# Side-chain requirements of a minibinder against a Corynebacterium glycosyltransferase-like protein

A tyrosine on a strand of the target, a glycosyltransferase 2-like domain-containing protein from Corynebacterium, marked the site studied here. Around it lay nonpolar side chains, histidines and several glutamates, approached by a 75-residue minibinder. All structures and binding effects described below were computed, and none was measured in the laboratory.

Target sequence: MPIEPNEPNAPNEPSAPRLQTDLSVIMSVYHRDQPDALRACLDSLLHQTRPAEEILVTVDGPVGQELDAVLAEYADRITLFRLPANCGAAIARQRSLDEVTTTYTAVMDADDVCLPHRFEFQLAALAYDNLDLVGAAMYEFDGDGDGEPEELIVARRPGTPTEEIAKKVKTVTPFNHPTVIMRTELARAVGGYRPVALLEDYDFLARMLAHGAKAANLVEPLLYFRVNDAMFQRRLHKKAFVSEWRLQRNLVSYGLISWPRAVFNFFARNTFRVLPPPLLRFAYRVLFRSEAGAGNS

Starting binder: MKIEKYEITESQKKKLIKLLKENFKVEELPSVMSVIILKVKVKGKNIHVHFVKNFVFSIGKSGLKEIEKFINEVL

Folding the sequences together gives this model.
């Protein structure tokens, strides 16, 4: 039974329940990642109040001397795998996932920063309800700011409320993927990451939920998520259109939605991708009147 | 963005929180009872200072060195 994420039913006693909660981090690095961002990312994993047992990093093709130097700096605290060419995030993450030896696997993006208590709190939540999957809220920060803006944090982004995850997965991804910790054996049983360009995360999480994963989202923000501006968003819209149909077909094949729902989702999600934010908010209210006032995801 | 981690006692924690509130505009962000997150405005920029167990973490960009002075004063 899922427990409300903002009520810490996890043990807060020094003698926490003895659950096999060993943890690996999987992440990928490719040539466009920034050396200082990667350093901050790795430092945040090493500074956890409850550290992971393994940090598995797949280098997705050649990355250049600066990134290789950062990776060498951390070589005694991470495990590296190298792909000979850039194959995309799904293949790179899967390469790391194949090598996980722990009960749980945390996802981490190379340009993000974990809050110090992320693993402690998420592992406690997993243990309390014997969950298969847990996500969290996150702060969005402006990684391209030069120090002129007064605000480092530009938004707080919640995950889907725990009780709504099963419903919302039929239309939107219900997790902030970089905050996810998953049961490794379930992730493998459903086949891991597949290359659904730009939508790999949603596809993977949907398969786990369709397989019956017990899931929750914590209300606590546990990640600083780096956001980039218009160029990145525009390119995503174009590539996501083609992948969107593949995703909808997959959701049908997983038994999550019907074909009429897939067609509706295809057009609705692609329409949302091209709308300006104010108009997007208005269209969302009109389309989902029964959920008026619900938080957007 | 950079992260710095320091070990502190409860006495140092209370003193540091007091010093930060005396010298900067501070907002406490919502969190669970065992974690304190302070948003500290340093020269127009926000630094997050996290208190978890016997540790304090400072997370931010520019202005982090200014927070470090107060942490080192308390240590």
């Amino acid at each position: 039974m899922p427990i409300e994420p903002n009520e810490p039913n996890a043990p807060n006693e020094p003698s926490a329940p003895r659950l096999q909660t060993d943890l690996s981090v999987i992440m990928s690095v490719y040539h466009r990642d920034q050396p200082d961002a990667l350093r901050a990312c790795l430092d945040s994993l090493l500074h956890q109040t409850r550290p992971a047992e393994e940090i598995l990093v797949t280098v997705d093709g050649p990355v250049g001397q600066e990134l290789d130097a950062v990776l060498a700096e951390y070589a005694d605290r991470i495990t590296l795998f190298r792909l000979p060419a850039n194959c995309g995030a799904a293949i790179a993450r899967q390469r790391s996932l194949d090598e996980v030896t722990t009960t749980y696997t945390a996802v981490m993006d190379a340009d993000d920063v974990c809050l110090p208590h992320r693993f402690e709190f998420q592992l406690a939540a997993l243990a309390y309800d014997n969950l298969d999957l847990v996500g969290a809220a996150m702060y969005e920060f402006d990684g391209d700011g030069d120090g002129e803006p007064e605000e480092l944090i530009v938004a707080r982004r919640p995950g889907t409320p725990t009780e709504e995850i099963a419903k919302k997965v039929k239309t939107v991804t219900p997790f902030n993927h970089p905050t996810v910790i998953m049961r490794t054996e379930l992730a493998r049983a459903v086949g891991g990451y597949r290359p659904v360009a730009l939508l790999e995360d949603y596809d993977f999480l949907a398969r786990m939920l369709a397989h019956g994963a017990k899931a929750a989202n914590l209300v606590e923000p546990l990640l600083y998520f780096r956001v980039n501006d218009a160029m990145f968003q525009r390119r995503l819209h174009k590539k996501a259109f083609v992948s969107e149909w593949r995703l909808q077909r997959n959701l049908v094949s997983y038994g999550l939605i019907s074909w009429p729902r897939a067609v509706f989702n295809f057009f609705a999600r692609n329409t949302f991708r091209v709308l300006p934010p104010p108009l997007l908010r208005f269209a969302y209210r009109v389309l989902f009147r029964s959920e008026a006032g619900a938080g957007n995801s | 963005m950079k992260i710095e981690k320091y070990e502190i006692t409860e006495s140092q924690k209370k003193k540091l929180i007091k010093l930060l509130k005396e010298n900067f505009k501070v907002e406490e962000l919502p969190s669970v009872m065992s974690v304190i997150i302070l948003k500290v405005k340093v020269k127009g920029k926000n630094i997050h200072v996290h208190f978890v167990k016997n540790f304090v973490f400072s997370i931010g960009k520019s202005g982090l060195k200014e927070i470090e002075k107060f942490i080192n004063e308390v240590l």

In the starting model, binder H48 and H50 donated or accepted hydrogen bonds at that tyrosine, Y224, and binder I59 rested against it. Each step was compared with the parent sequence, meaning the best design up to that point.

## 1. I3G/G44E/I59M

When introduced into the binder, I3G/G44E/I59M severely impaired predicted binding. No reliable complex emerged. Binder I3 had covered target S44, H47 and V113, which glycine could hardly do. G44E placed an acid near target E150, and I59M put a more flexible chain beside target Y224. Any of these might have contributed, and the parent was retained.

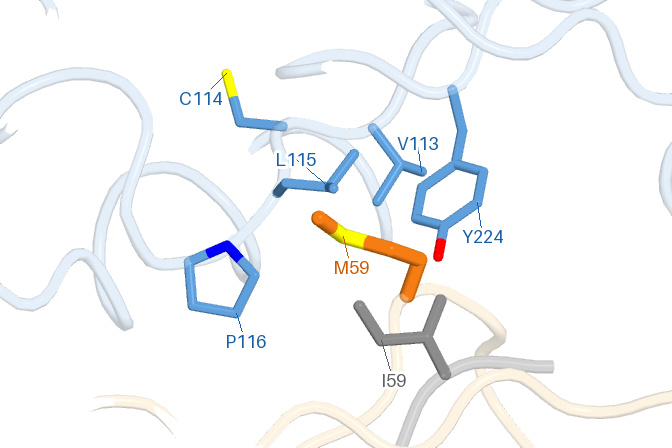
I59M overlaid on the parent's pose near target V113, P116 and Y224, with the old side chain gray, the new one orange and target residues blue. Each close-up shows one of several predicted models, with close polar atoms joined by dashes; the text counts only contacts that most of the models share.

## 2. K53H/F57H

The K53H/F57H change seemed to hurt greatly in the prediction, and was discarded. The variant could not be placed with confidence. Binder K53 had formed a salt bridge with target E120, while F57 had lain against target H47, T49 and P116. Histidine, being mostly uncharged yet polar, probably replaced neither lysine's charge nor phenylalanine's hydrophobic face.

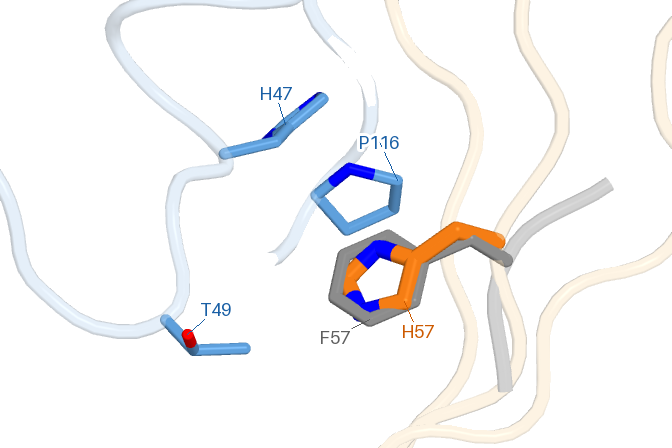
F57H overlaid on the parent's pose beside target H47, T49 and P116.

## 3. G44L/F57Y

Where G44L/F57Y was made, predicted affinity fell steeply. The binding arrangement became uncertain, and the parent stood. Tyrosine added a hydroxyl that may not have fitted among target H47, T49 and P116. Alternatively, the binder loop skirting target P149 and E150 may have needed the backbone freedom of G44.

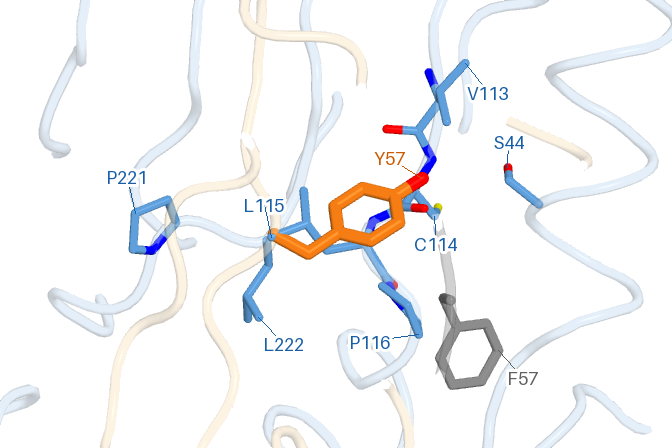
F57Y overlaid on the parent's pose near target S44, V113, L115 and P116.

## 4. V32L/V35H/F57M

Introducing V32L/V35H/F57M impaired modelled binding, and the variant was dropped. Binder M57 still met target H47 and P116 but lost T49, suggesting that a thin chain covered less than the ring had. L32 only grazed target F121, where valine had sat firmly, although binder M33 moved onto that residue. H35 preserved the contact with target H117.

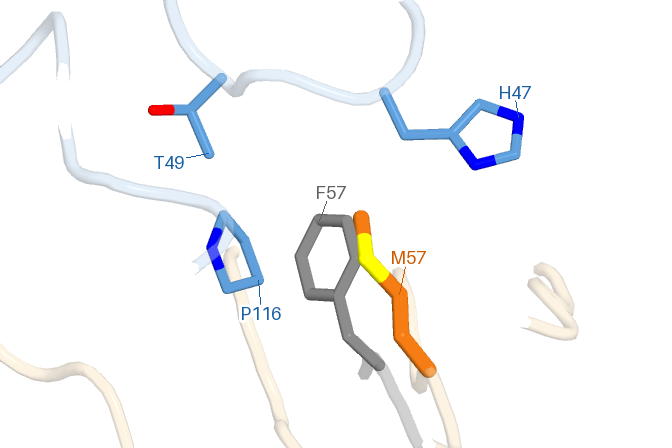
F57M beside target H47, T49 and P116.

## 5. S31P/K53L

The S31P/K53L change appeared to do considerable harm to predicted binding. No dependable pose was found, and the parent was kept. Proline could not supply the hydrogen bond from binder S31 to target E220, nor leucine the salt bridge from K53 to target E120. Both glutamates were thus plausibly deprived of partners.

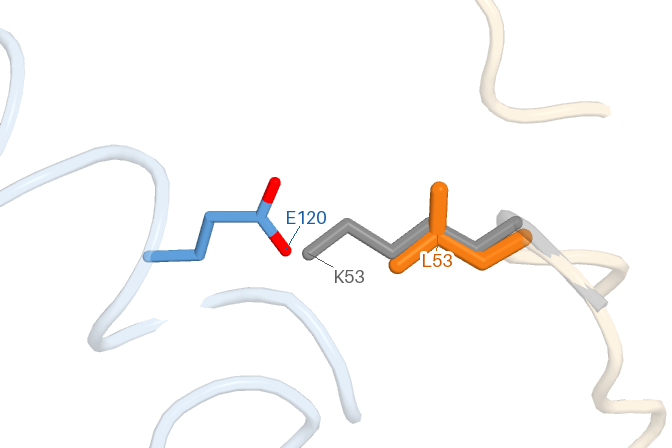
K53L overlaid on the parent's pose beside target E120.

## 6. I37M

With I37M, the binder's predicted affinity climbed, and this variant became the parent. Isoleucine had only brushed target L115, whereas methionine settled against target Y139. Its longer, unbranched chain presumably reached an aromatic surface that isoleucine could not. The gain came despite binder H50 losing contact with target P116.

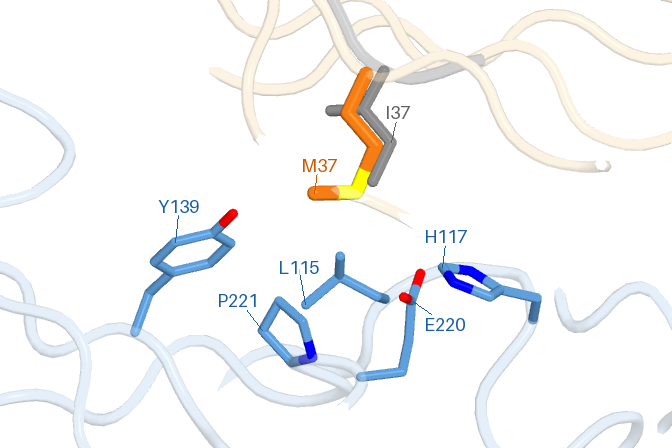
I37M among target L115, H117, Y139 and E220.

## 7. F55Y/K61V

In this binder, F55Y/K61V strongly impaired computed binding and was not adopted. The complex could no longer be modelled reliably. Binder F55 had made only glancing contact with target T49, and K61 had no consistent partner, so the contacts did not explain the loss.

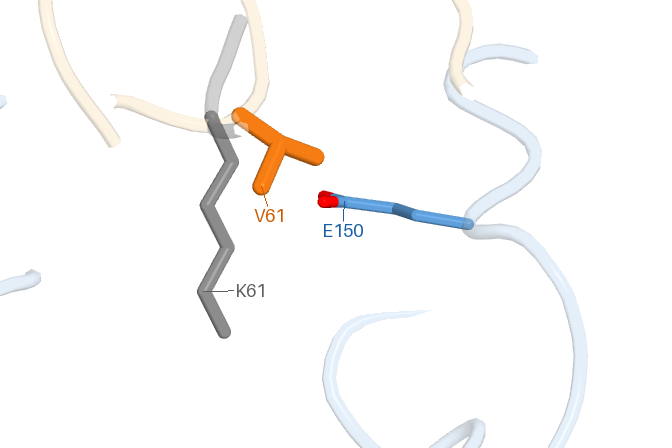
K61V overlaid on the parent's pose near target E150.

## 8. K39H

The K39H change seemed very damaging in the model, so lysine was retained. The variant had no trustworthy pose. Binder K39 had formed a salt bridge with target E151, and a shorter, largely neutral histidine probably suited that acidic loop less well. An effect on the binder's own strand was also possible.

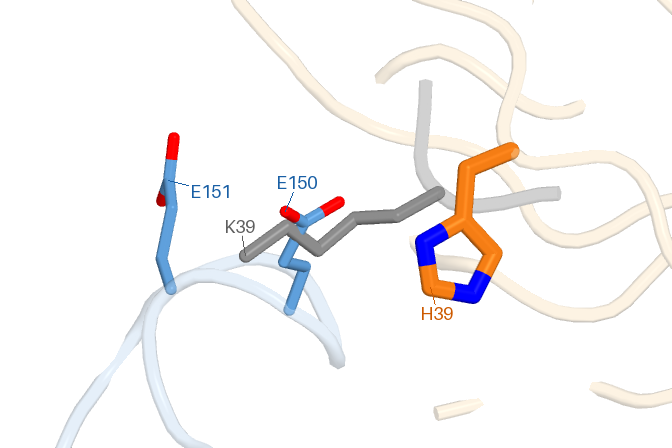
K39H near target E150 and E151.

## 9. S31T/M33L

Where S31T/M33L was made, predicted affinity rose, and both substitutions were carried forward. Binder T31 kept a hydroxyl and with it the hydrogen bond to target E220. Neither methionine nor leucine at position 33 touched the target consistently. The contacts gave no reason for the gain, though a better-ordered loop was conceivable.

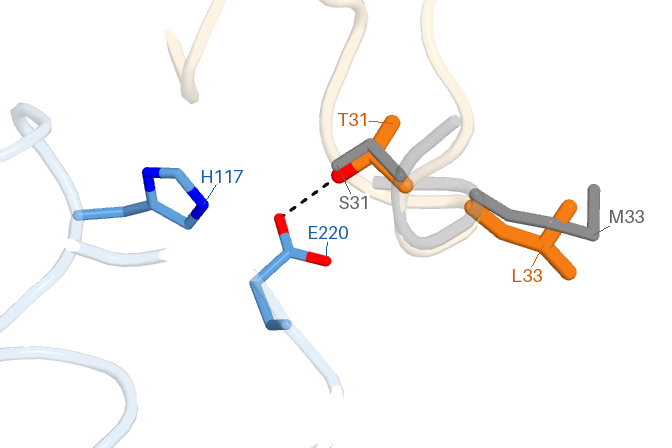
S31T and M33L near target H117 and E220.

## 10. K5T/F57Q

When introduced together, K5T/F57Q impaired predicted binding, and the parent remained. Binder T5 met target H47 as lysine had, but Q57 lost target T49 and only skimmed H47 and P116. A polar amide was probably a poor substitute for the ring. Elsewhere, binder I3 shifted from target H47 toward A40, and the bridge from binder K39 to target E151 disappeared.

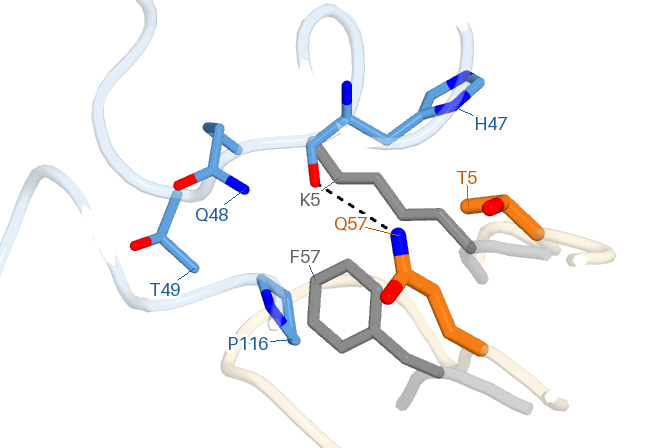
F57Q and K5T beside target H47, Q48, T49 and P116.

## 11. S34P/K53R

The S34P/K53R change seemed to help modelled binding and was taken into the parent. Binder R53 conserved the salt bridge to target E120. P34 pressed against target F121, which serine had scarcely reached, and binder L33 now met F121 and E220. Proline may have offered a rigid, nonpolar surface to the aromatic ring, although its effect was not isolated.

Binder V32 and V35 left F121, and K39 lost its bridge to target E151. That bridge was therefore apparently dispensable and might not alone have explained step 8.

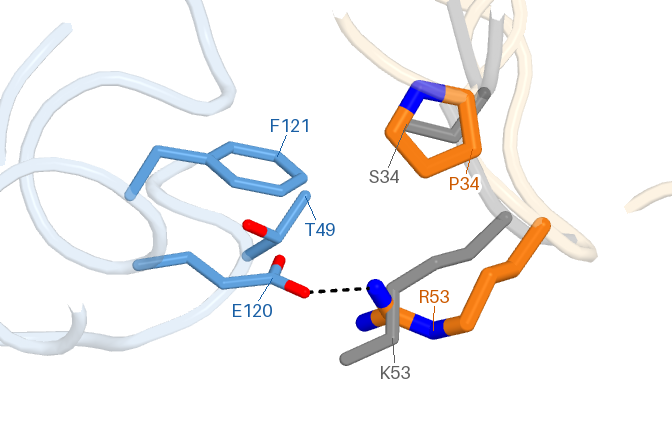
K53R and S34P near target T49, E120 and F121.

## 12. I59Q/S62I

With I59Q/S62I, predicted affinity dropped sharply, and neither substitution was kept. Binder Q59 made only marginal contact with target V113 and Y224, where isoleucine had rested on the tyrosine. I62 lost the hydrogen bonds that serine had made to target E148, and binder M37 came away from target Y139. The pair apparently placed a polar group at a hydrophobic contact while doing the reverse at an acidic one.

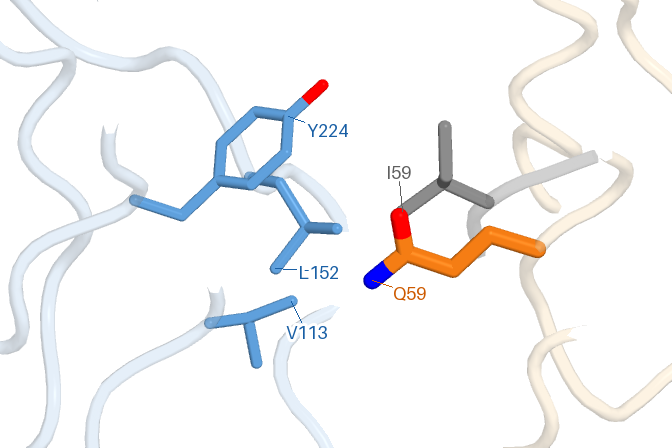
I59Q near target V113, L152 and Y224.

## 13. N46V/R53E/F57D

Introducing N46V/R53E/F57D greatly impaired computed binding, leaving the parent unchanged. No convincing complex was obtained. Binder E53 would be expected to repel target E120, and D57 put a small, charged group where a ring had covered target H47, T49 and P116. Binder N46 had only lightly touched the target's E148–E150 loop, so valine's role was unclear.

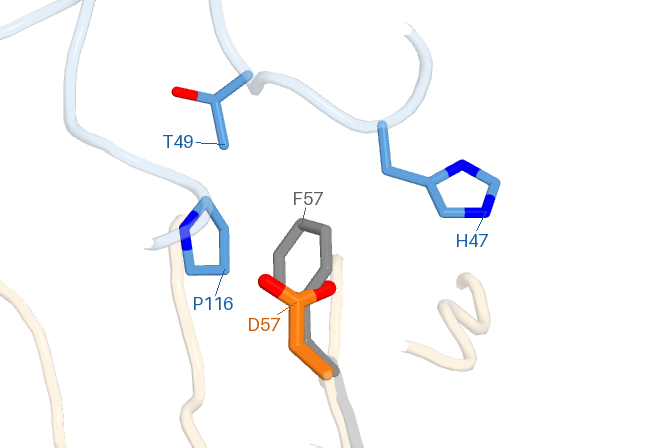
F57D overlaid on the parent's pose beside target H47, T49 and P116.

## 14. M37E

The M37E change appeared to hurt predicted binding, and methionine was kept. Binder E37 formed a hydrogen bond to target Y139 in place of the nonpolar contact, but lay close to the like charge of target E220. Binder V32 and L33 also lost their contacts with E220. Repulsion probably outweighed the new bond, suggesting that this position needed reach without negative charge.

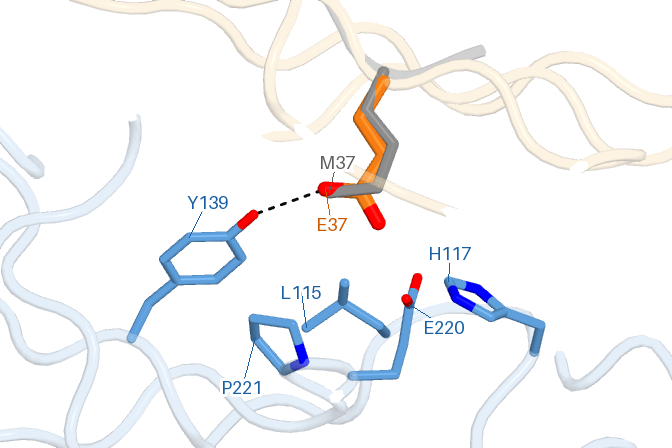
M37E among target L115, H117, Y139 and E220.

## 15. E4L/K21R/V32Q

Where E4L/K21R/V32Q was made, modelled affinity increased, and the variant became the parent. Binder Q32 retained the backbone hydrogen bond to target E220 but gave up valine's contact with V219. Position 4 still only grazed target H47, and position 21 stayed clear of the target. Binder V35 regained target F121, and binder K45 bonded to the backbone of target E148. Removing an acid may have suited this acidic site, but no substitution could be credited individually.

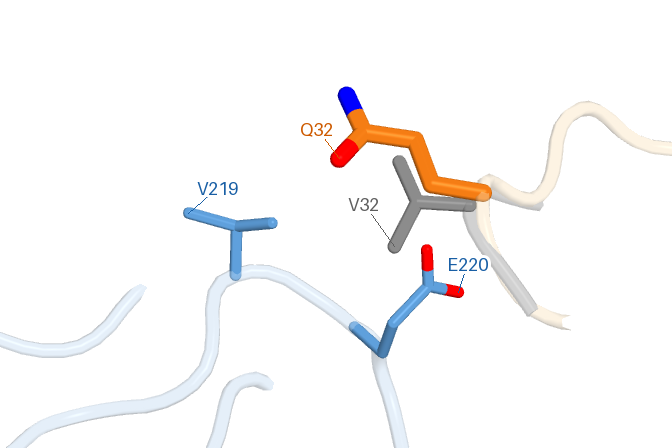
V32Q beside target V219 and E220.

## 16. F57H/K61H

When introduced into this parent, F57H/K61H severely impaired predicted binding and was set aside. Binder H57 stayed against target T49 and P116 but lost H47, while H61 gained contact with target E148. Binder M1, V35 and K45 lost interactions with target Y224, H117 and E148, respectively. As in step 2, the smaller, polar ring seemed an inadequate replacement for phenylalanine.

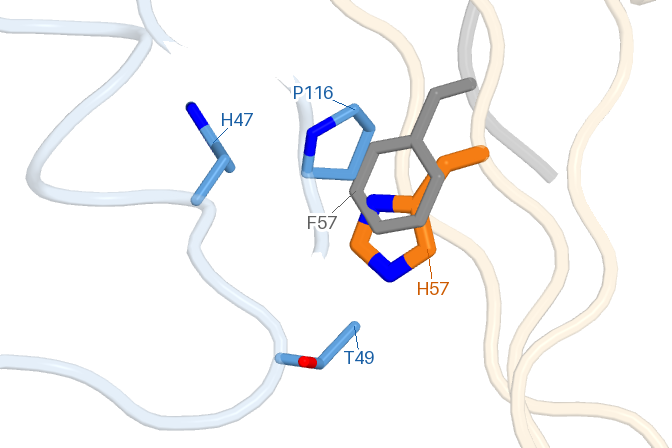
F57H beside target H47, T49 and P116.

## 17. N46Q/K61I

The N46Q/K61I change seemed to do essentially nothing to predicted binding, so the parent was retained. The longer binder Q46 formed hydrogen bonds to target E151 and the backbone of L152, and I61 met target P149. Binder L4 and K5 also engaged the target's N-terminal residues. These additions may have been offset by the cost of ordering flexible segments. The result also suggested that K61 was replaceable.

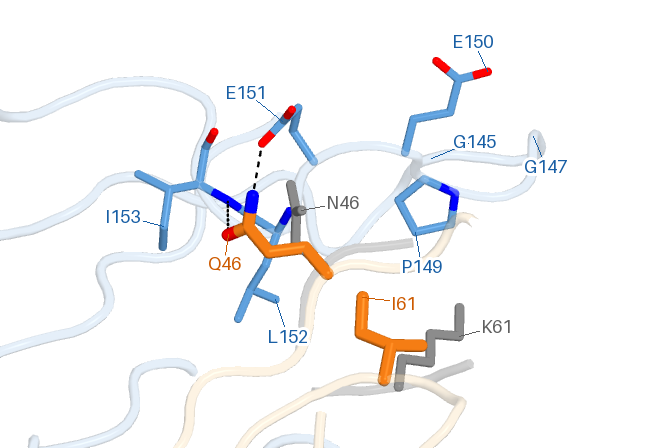
N46Q and K61I along the target loop containing P149, E150, E151 and L152.

## The resulting design

The best design arose in step 15 and carried E4L/K21R/S31T/V32Q/M33L/S34P/I37M/K53R. It was predicted to bind far better than the starting sequence, with a confidently modelled interface.

Final binder: MKILKYEITESQKKKLIKLLRENFKVEELPTQLPVIMLKVKVKGKNIHVHFVRNFVFSIGKSGLKEIEKFINEVL

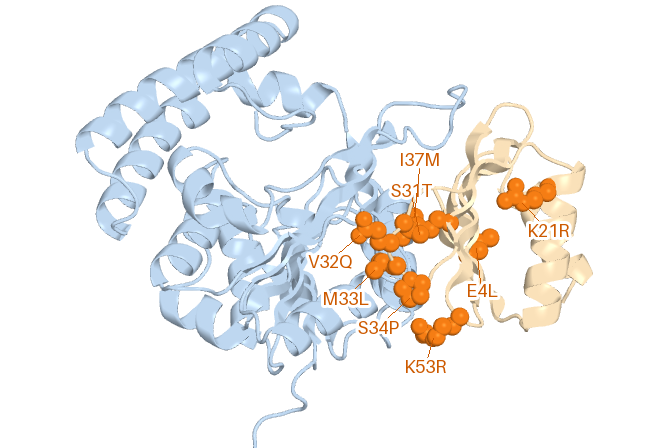
The final complex, with the target pale blue, the binder pale orange and side chains differing from the start shown as orange spheres.

## What the target wanted from a binder

The predictions favored a largely hydrophobic centre. Binder F57 covered target H47, T49 and P116, and I59 lay against P116 and Y224. Every variant replacing either fared worse, although each carried other substitutions too. Binder H48 and H50 bonded to target Y224, M1 met V113, F141, L152 and Y224, and V52 met T49 and H117, but these positions were never varied.

The clearest single preference was for a long, uncharged side chain at binder position 37, reaching target Y139. Nearby, the favored designs presented nonpolar L33, P34 and V35 to target F121, a hydroxyl at position 31 to target E220, and lysine or arginine at position 53 to target E120.

The predictions argued against acids facing the target's glutamates, against histidine at binder position 39 and, less directly, against replacing G44, stripping the side chain from I3 or putting polar groups at positions 57 and 59. Extra contacts along the target's acidic loop did not in themselves improve predicted binding.